# Designing a minibinder against MjaVIP

The target is MjaVIP, a putative type II restriction enzyme from Methanocaldococcus jannaschii.

Target sequence: MLHFGGFIMEINHISKILEKEREEYIRNKVEEYLKQGFSKDDAVNKANQSWRTYIGHRIQDVIYNLLKKFLKDSGLKVTTDKALNNRNLPEELDKVKRLIAINYGEYLFLPDADVIVYKVENNDIKIIAIISVKNSFRERRFETTYWKLKLKESPVTSHIKVFLATPDKDNEISYKCPNGKPKKMRIILEYELDGIYFLKEDFEETEKAKHFGKIVEDIIEISKKL

Starting binder, 83 residues: SDLEKRAELLIEFAEYLIRLAEELLEEGRPKFAIEWLKMAVRILQLALELARKNNLDELAERIEKLIERAKELIERAEKIKES

Here is the predicted structure of the unmutated complex.
């Protein structure tokens, strides 16, 4: 295999780059909200909320562009939840949307799928994996596991791999507790999901918990088995 | 060749990072643009190593020009950051 080691190391630096954006972003947003007449406390809260939205979109965009480029030669295609929510979908993307939808009786809902990897063979579409992107786990920390469980309930979607990609900024799942046991959230996420991919250098590495740069090889290997 | 294809993928991703940095410069965010540009340069250096080891001279020359462009953008961004 080619020397992906240097590339994997560079991908680990993404979380550090994102953290360098945070302070200036928040400062600028606080100033903007103060000029709009908000109190200091309200401006700070709004700025932090704005940062969480911004960073989530930034991480998703980087992941999308990385996967789209590096999976292309393996015959794999990549799309996003944003693309699937457009009103005038091309036929191919409309099929992708329908193939990942969860049936709730009269209603169909899309799982939390920031990035979707699929392939096209003989005009048939097969969903390989979905990647959920989480910067932190303060709220909705088990949403990704819920969607994995829902996808497993149907034979049409049970093959879909569900991955979590995260910088884990606040170290909520990266390290063991002081008593040597893994954190409860880490145990549950690692058990239920098909993989956790960290956008940082330092964390407790396991068979399912890996550096993000390894996700390309893992997806390619999975696609060959399907 | 497979090595040439690999170098091309690294170049394509580095070009994306350069475009991202250019957008950040236009938004008045030179500090963040510099970090993405530095990452792009390091990735291009990996591609250059592949190209040189496999005697892909035209590709290596193209990569060197991209590295030069990225470094010029870093210098520009550093001046904007200081003002």

The site is mostly helical. Binder helix 1 lies along target Val62, Leu66 and Phe70, while helix 2 covers target Ile11, Ile14 and Ile17. Charged side chains border this nonpolar surface.

All structures and binding effects here are computed from predicted complexes, not measured. Each design is made from, and compared with, the baseline: the best design so far.

## Helix 1 and its neighbours

The first design changes Lys5 to Glu and Leu20 to Met, residues that only graze target Asp73 and Arg58, respectively. Predicted binding is greatly diminished. No reliable pose emerges, so contacts cannot explain the loss, and both substitutions are dropped.

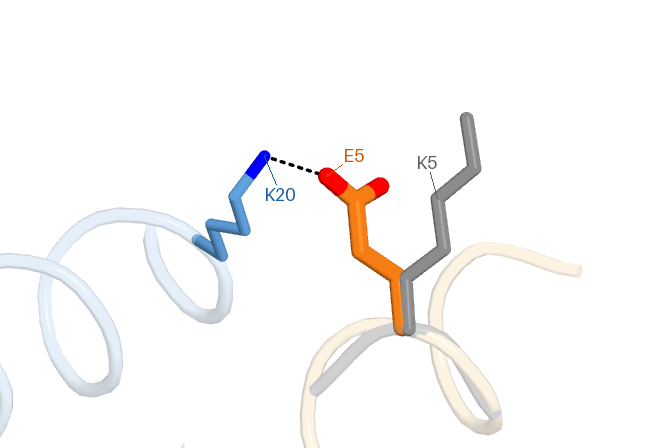
Lys5 to Glu near target Lys20, with the old binder laid onto the new pose (old side chain gray, new orange, target blue). Dashes in these pictures mark polar contacts in a single prediction; the discussion ignores those that don't recur across predictions.

Next come Leu9 to Ile and Ile43 to Phe. Leu9 rests on target Phe70, and Ile43 on target Phe7 and Glu10. The computed verdict is an equivalent binder, so the baseline stays. Ile9 keeps its partner and Phe43 adds target Ile11, but binder Leu10 and Phe13 lose target Phe7, perhaps offsetting the gain.

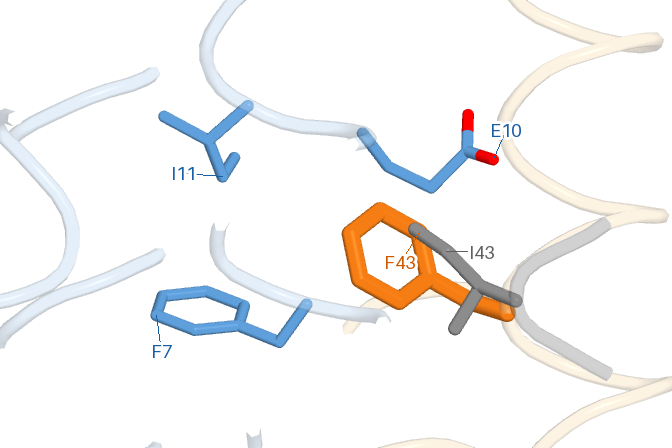
Ile43 to Phe, with target Phe7, Glu10 and Ile11.

Ile43 to Phe returns alongside Leu9 to Met and Arg6 to Leu, the last replacing a residue that lies against target Phe4. If these are applied, binding is expected to go up, and this becomes the baseline. Met9 spans target Phe70 and Asp73, Leu6 brushes target Phe70, and Phe43 again reaches target Ile11. Comparison with the previous design suggests that position 6 or 9 contributes, though neither is isolated.

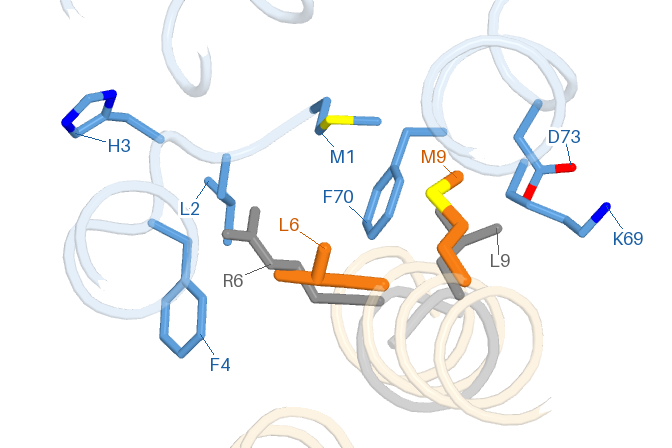
Leu9 to Met and Arg6 to Leu, with target Phe4, Phe70 and Asp73.

Leu6 to Arg is now paired with Glu27 to Tyr. Leu6 has only its light contact, while Glu27 forms a salt bridge with target Arg58. Much weaker binding is computed, and the pair is discarded. Losing the salt bridge may matter, but there is no dependable pose to check.

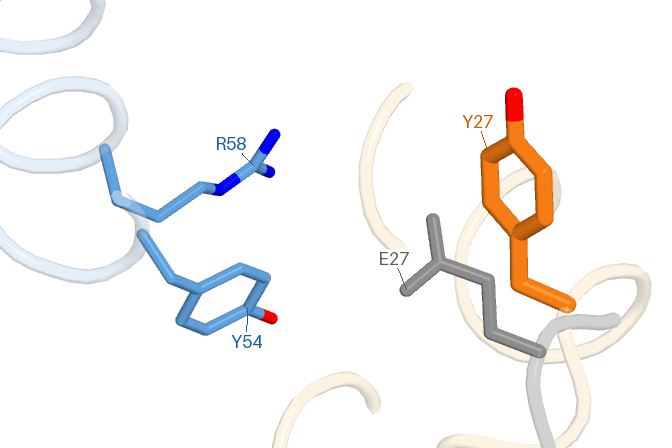
Glu27 to Tyr, with target Tyr54 and Arg58.

## Aromatic side chains against the target helices

Phe32 to Ile replaces a ring touching target Ile17, Leu18, Glu21 and Tyr54. In the model, this looks neither better nor worse than the baseline, which stays. Ile32 meets target Ile17, Lys20 and Glu21, so a smaller nonpolar side chain seems sufficient here.

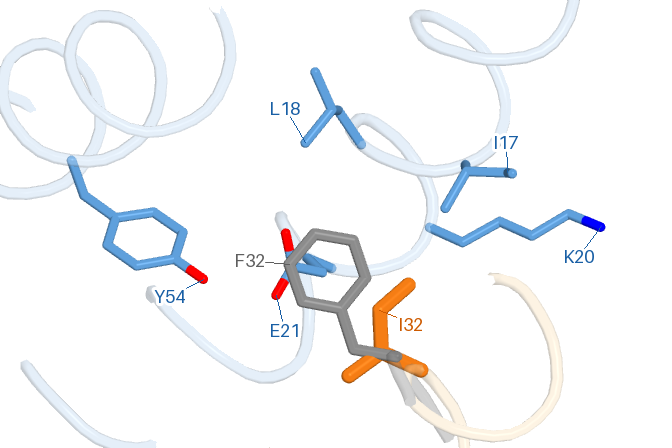
Phe32 to Ile, with target Ile17, Leu18, Lys20, Glu21 and Tyr54.

Phe13 to Tyr adds a hydroxyl to a ring lying among target Asn65, Leu66, Lys69 and Phe70. By prediction, the variant probably binds less strongly than the baseline, and Phe13 stays. Tyr13 keeps those neighbours and hydrogen bonds to the backbone of target Val62, but binder Tyr16 loses its own bond to that backbone. Trading bonds may not repay the cost of burying a hydroxyl.

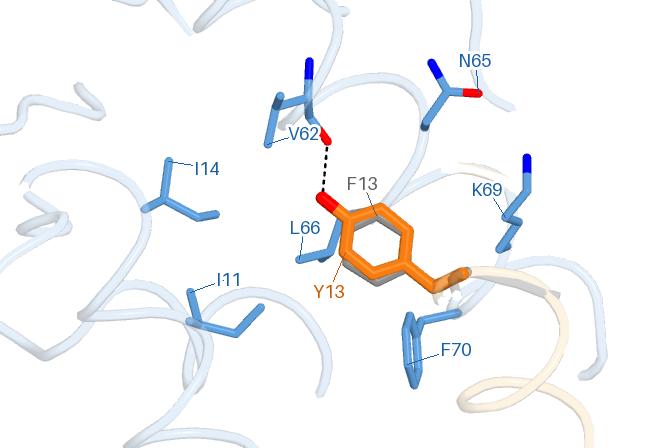
Phe13 to Tyr, with target Val62, Asn65, Leu66, Lys69 and Phe70.

## Around the target's N-terminus and Phe70

Here Leu6 to Arg, Leu46 to Glu and Leu50 to Glu are examined. Leu6 skims target Phe70, Leu46 covers target Phe4 and Gly6, and Leu50 has no consistent target partner. Predicted binding is sharply diminished, and none is kept. Arg6 meets target His3 and Phe4, Glu46 meets target Phe7, and Glu50 still lacks a partner. A carboxylate against a nonpolar ring is a plausible cost, though the effects cannot be separated.

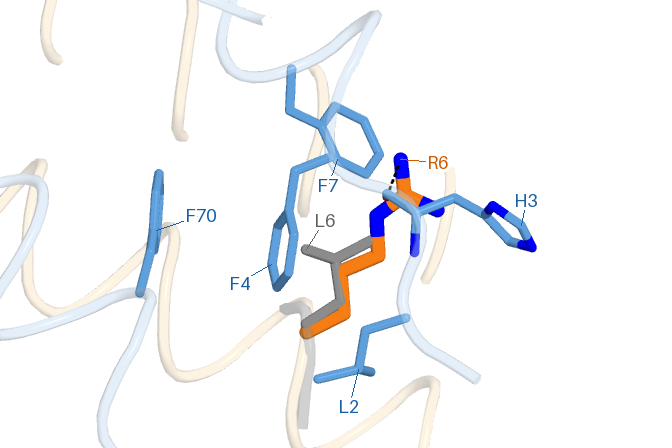
Leu6 to Arg, with target His3, Phe4 and Phe70.

Another design combines Leu6 to Arg with Leu10 to Phe, where Leu10 contacts target Phe7 and Phe70. The modelled verdict is an equivalent binder, leaving the baseline unchanged. Phe10 touches the same rings and Arg6 leans on target Leu2. Arg6 alone therefore seems unlikely to explain the earlier large losses.

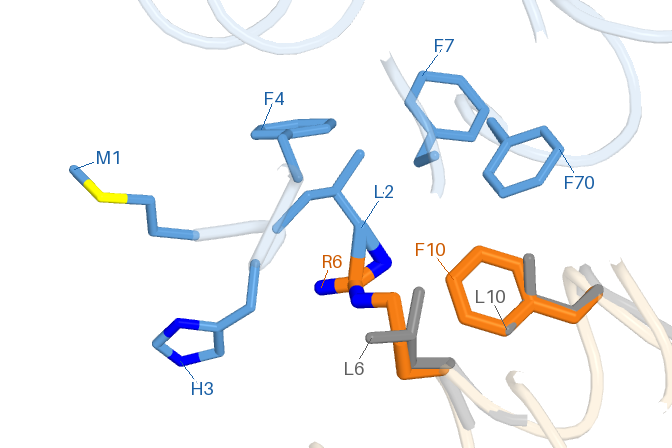
Leu6 to Arg and Leu10 to Phe, with target Leu2, Phe7 and Phe70.

Consider Leu6 to Phe with Met9 to Gln. Leu6 hardly reaches target Phe70, whereas Met9 lies against it and target Asp73. With both applied, predicted binding rises, giving a new baseline. Phe6 sits among target Phe4, Phe7 and Phe70, while Gln9 retains target Phe70 and hydrogen bonds to target Asp73. Aromatic packing, a polar partner for the carboxylate, or both may account for the gain.

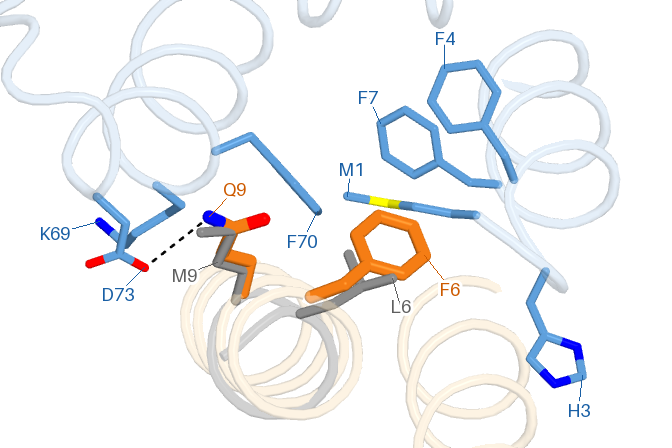
Met9 to Gln and Leu6 to Phe, with target Phe4, Phe7, Phe70 and Asp73.

Phe6 to Arg and Gln9 to Met replace those same residues, joined by Arg42 to Lys at a salt bridge with target Glu10. Far weaker binding is computed, so the baseline holds. Arg6 keeps only target Phe4, Met9 touches target Leu2, Phe70 and Asp73 without the hydrogen bond, and Lys42 preserves the salt bridge. The losses at 6 and 9 may be responsible, but a cost from Lys42 cannot be excluded.

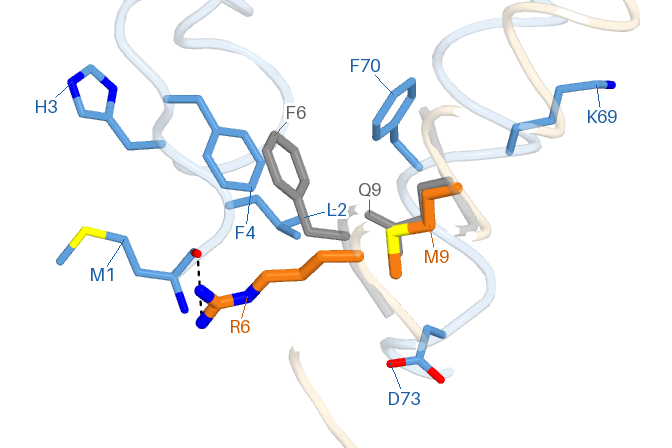
Gln9 to Met and Phe6 to Arg, with target Leu2, Phe4, Phe70 and Asp73.

## Helix 2 and the edges of the site

Leu24 to Tyr, Phe32 to Ile and Met39 to Leu come together. Leu24 grazes target Tyr54 and Arg58, Phe32 covers the patch around target Glu21, and Met39 contacts target Ile11, Ile14 and Ile17. The modelled variant looks far worse than the baseline and is dropped. Tyr24 hydrogen bonds to target Glu21, Tyr54 and Arg58; Ile32 keeps target Ile17 and Glu21; Leu39 meets target Glu10 and Ile17. Since Ile32 alone is tolerated, suspicion falls on the others or the combination. The bulky tyrosine may shift the fit despite its new bonds.

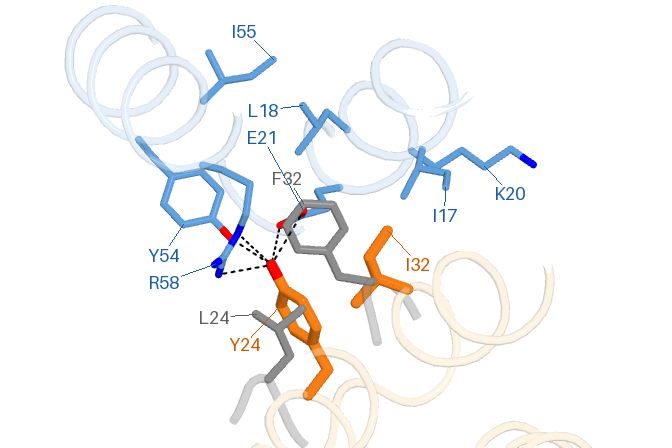
Phe32 to Ile and Leu24 to Tyr, with target Ile17, Glu21, Tyr54 and Arg58.

Met39 to Leu is then assessed with Glu12 to Asp. Glu12 touches target Lys69 and forms a salt bridge with target Lys72. The variant is predicted to bind slightly more strongly and becomes the baseline. Asp12 keeps target Lys69 but loses the bridge, Leu39 contacts target Glu10, His13 and Ile17, and binder Gln9 gains a hydrogen bond to the backbone of target Phe70. A subtle reseating may explain the small gain.

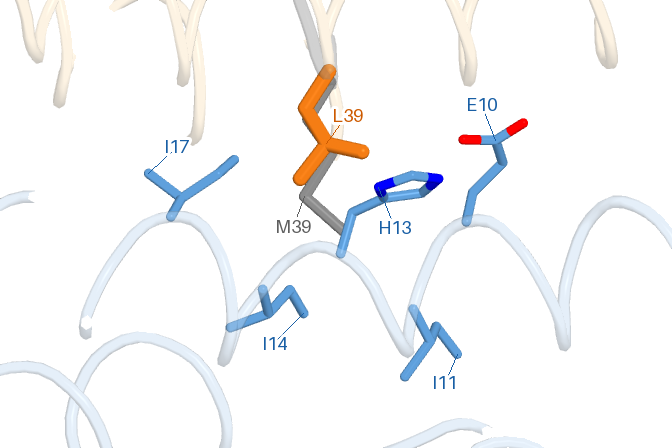
Met39 to Leu, with target Glu10, Ile11, His13, Ile14 and Ile17.

Now take Phe6 to Arg and Leu46 to Met. In this baseline, Phe6 touches target Phe7 and Phe70, and Leu46 touches target Gly6. Predicted binding is essentially unaffected, and neither is adopted. Arg6 lies along target Met1 and Leu2, hydrogen bonding to the former's backbone, while Met46 reaches target Glu10. These contacts may compensate for the lost ring.

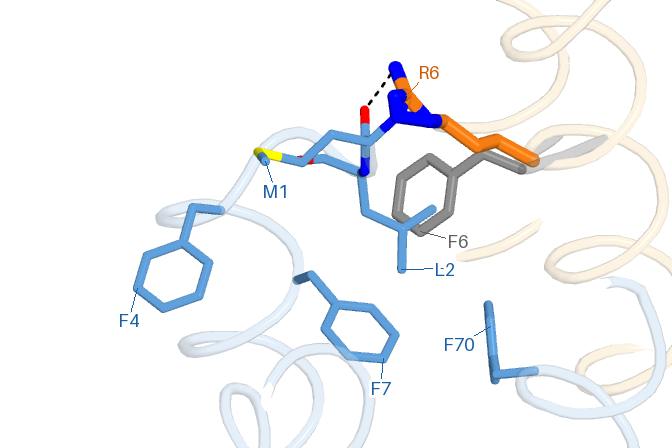
Phe6 to Arg, with target Met1, Leu2, Phe7 and Phe70.

Trp36 to Leu replaces a ring system spanning target Ile14, Ile17, Leu18 and Val62. The computed verdict is a severely impaired binder, so Trp36 stays. Leu36 only brushes target Leu18, and several helix 1 contacts shift. Leucine is probably too small to bridge the two target helices.

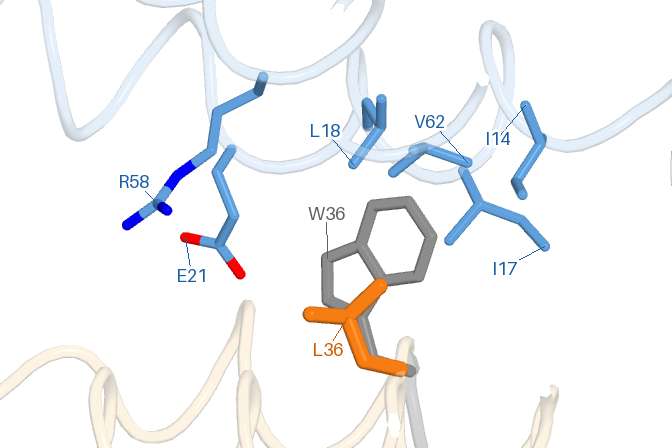
Trp36 to Leu, with target Ile14, Ile17, Leu18 and Val62.

## The whole interface

The best design carries Arg6 to Phe, Leu9 to Gln, Glu12 to Asp, Met39 to Leu and Ile43 to Phe. It is predicted to bind far better than the start, with a confidently modelled interface.

Final binder: SDLEKFAEQLIDFAEYLIRLAEELLEEGRPKFAIEWLKLAVRFLQLALELARKNNLDELAERIEKLIERAKELIERAEKIKES

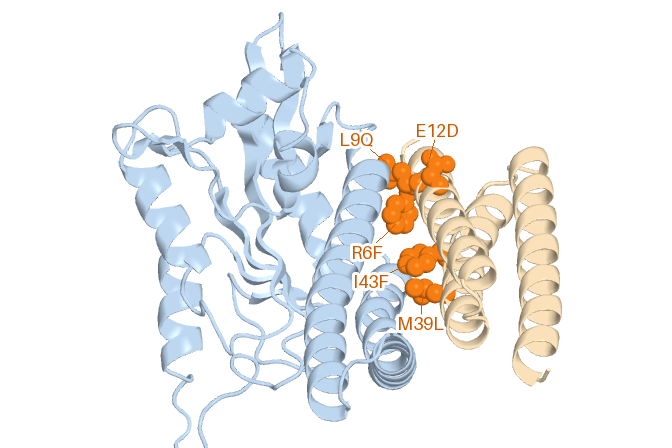
The final complex, with the target pale blue, the binder pale orange and the substituted side chains as orange spheres.

The predictions favor a large aromatic at binder position 36, where tryptophan has the clearest individual support, and probably Phe over Tyr at 13. They favor Phe6 and Phe43 near target Phe7, Gln9 hydrogen bonding to target Asp73 and, slightly, Leu39 with Asp12, although these gains all come in combinations. Position 32 accepts Phe or Ile, and position 6 sometimes tolerates Arg.

Around this nonpolar core, the best design retains polar links from Tyr16, Glu35 and Arg42 to target Asp61, Lys20 and Glu10, respectively. The predictions argue against shrinking Trp36 and, less certainly because the substitutions are grouped, against Glu at 5, 46 or 50, Met at 20, and Tyr at 24 or 27.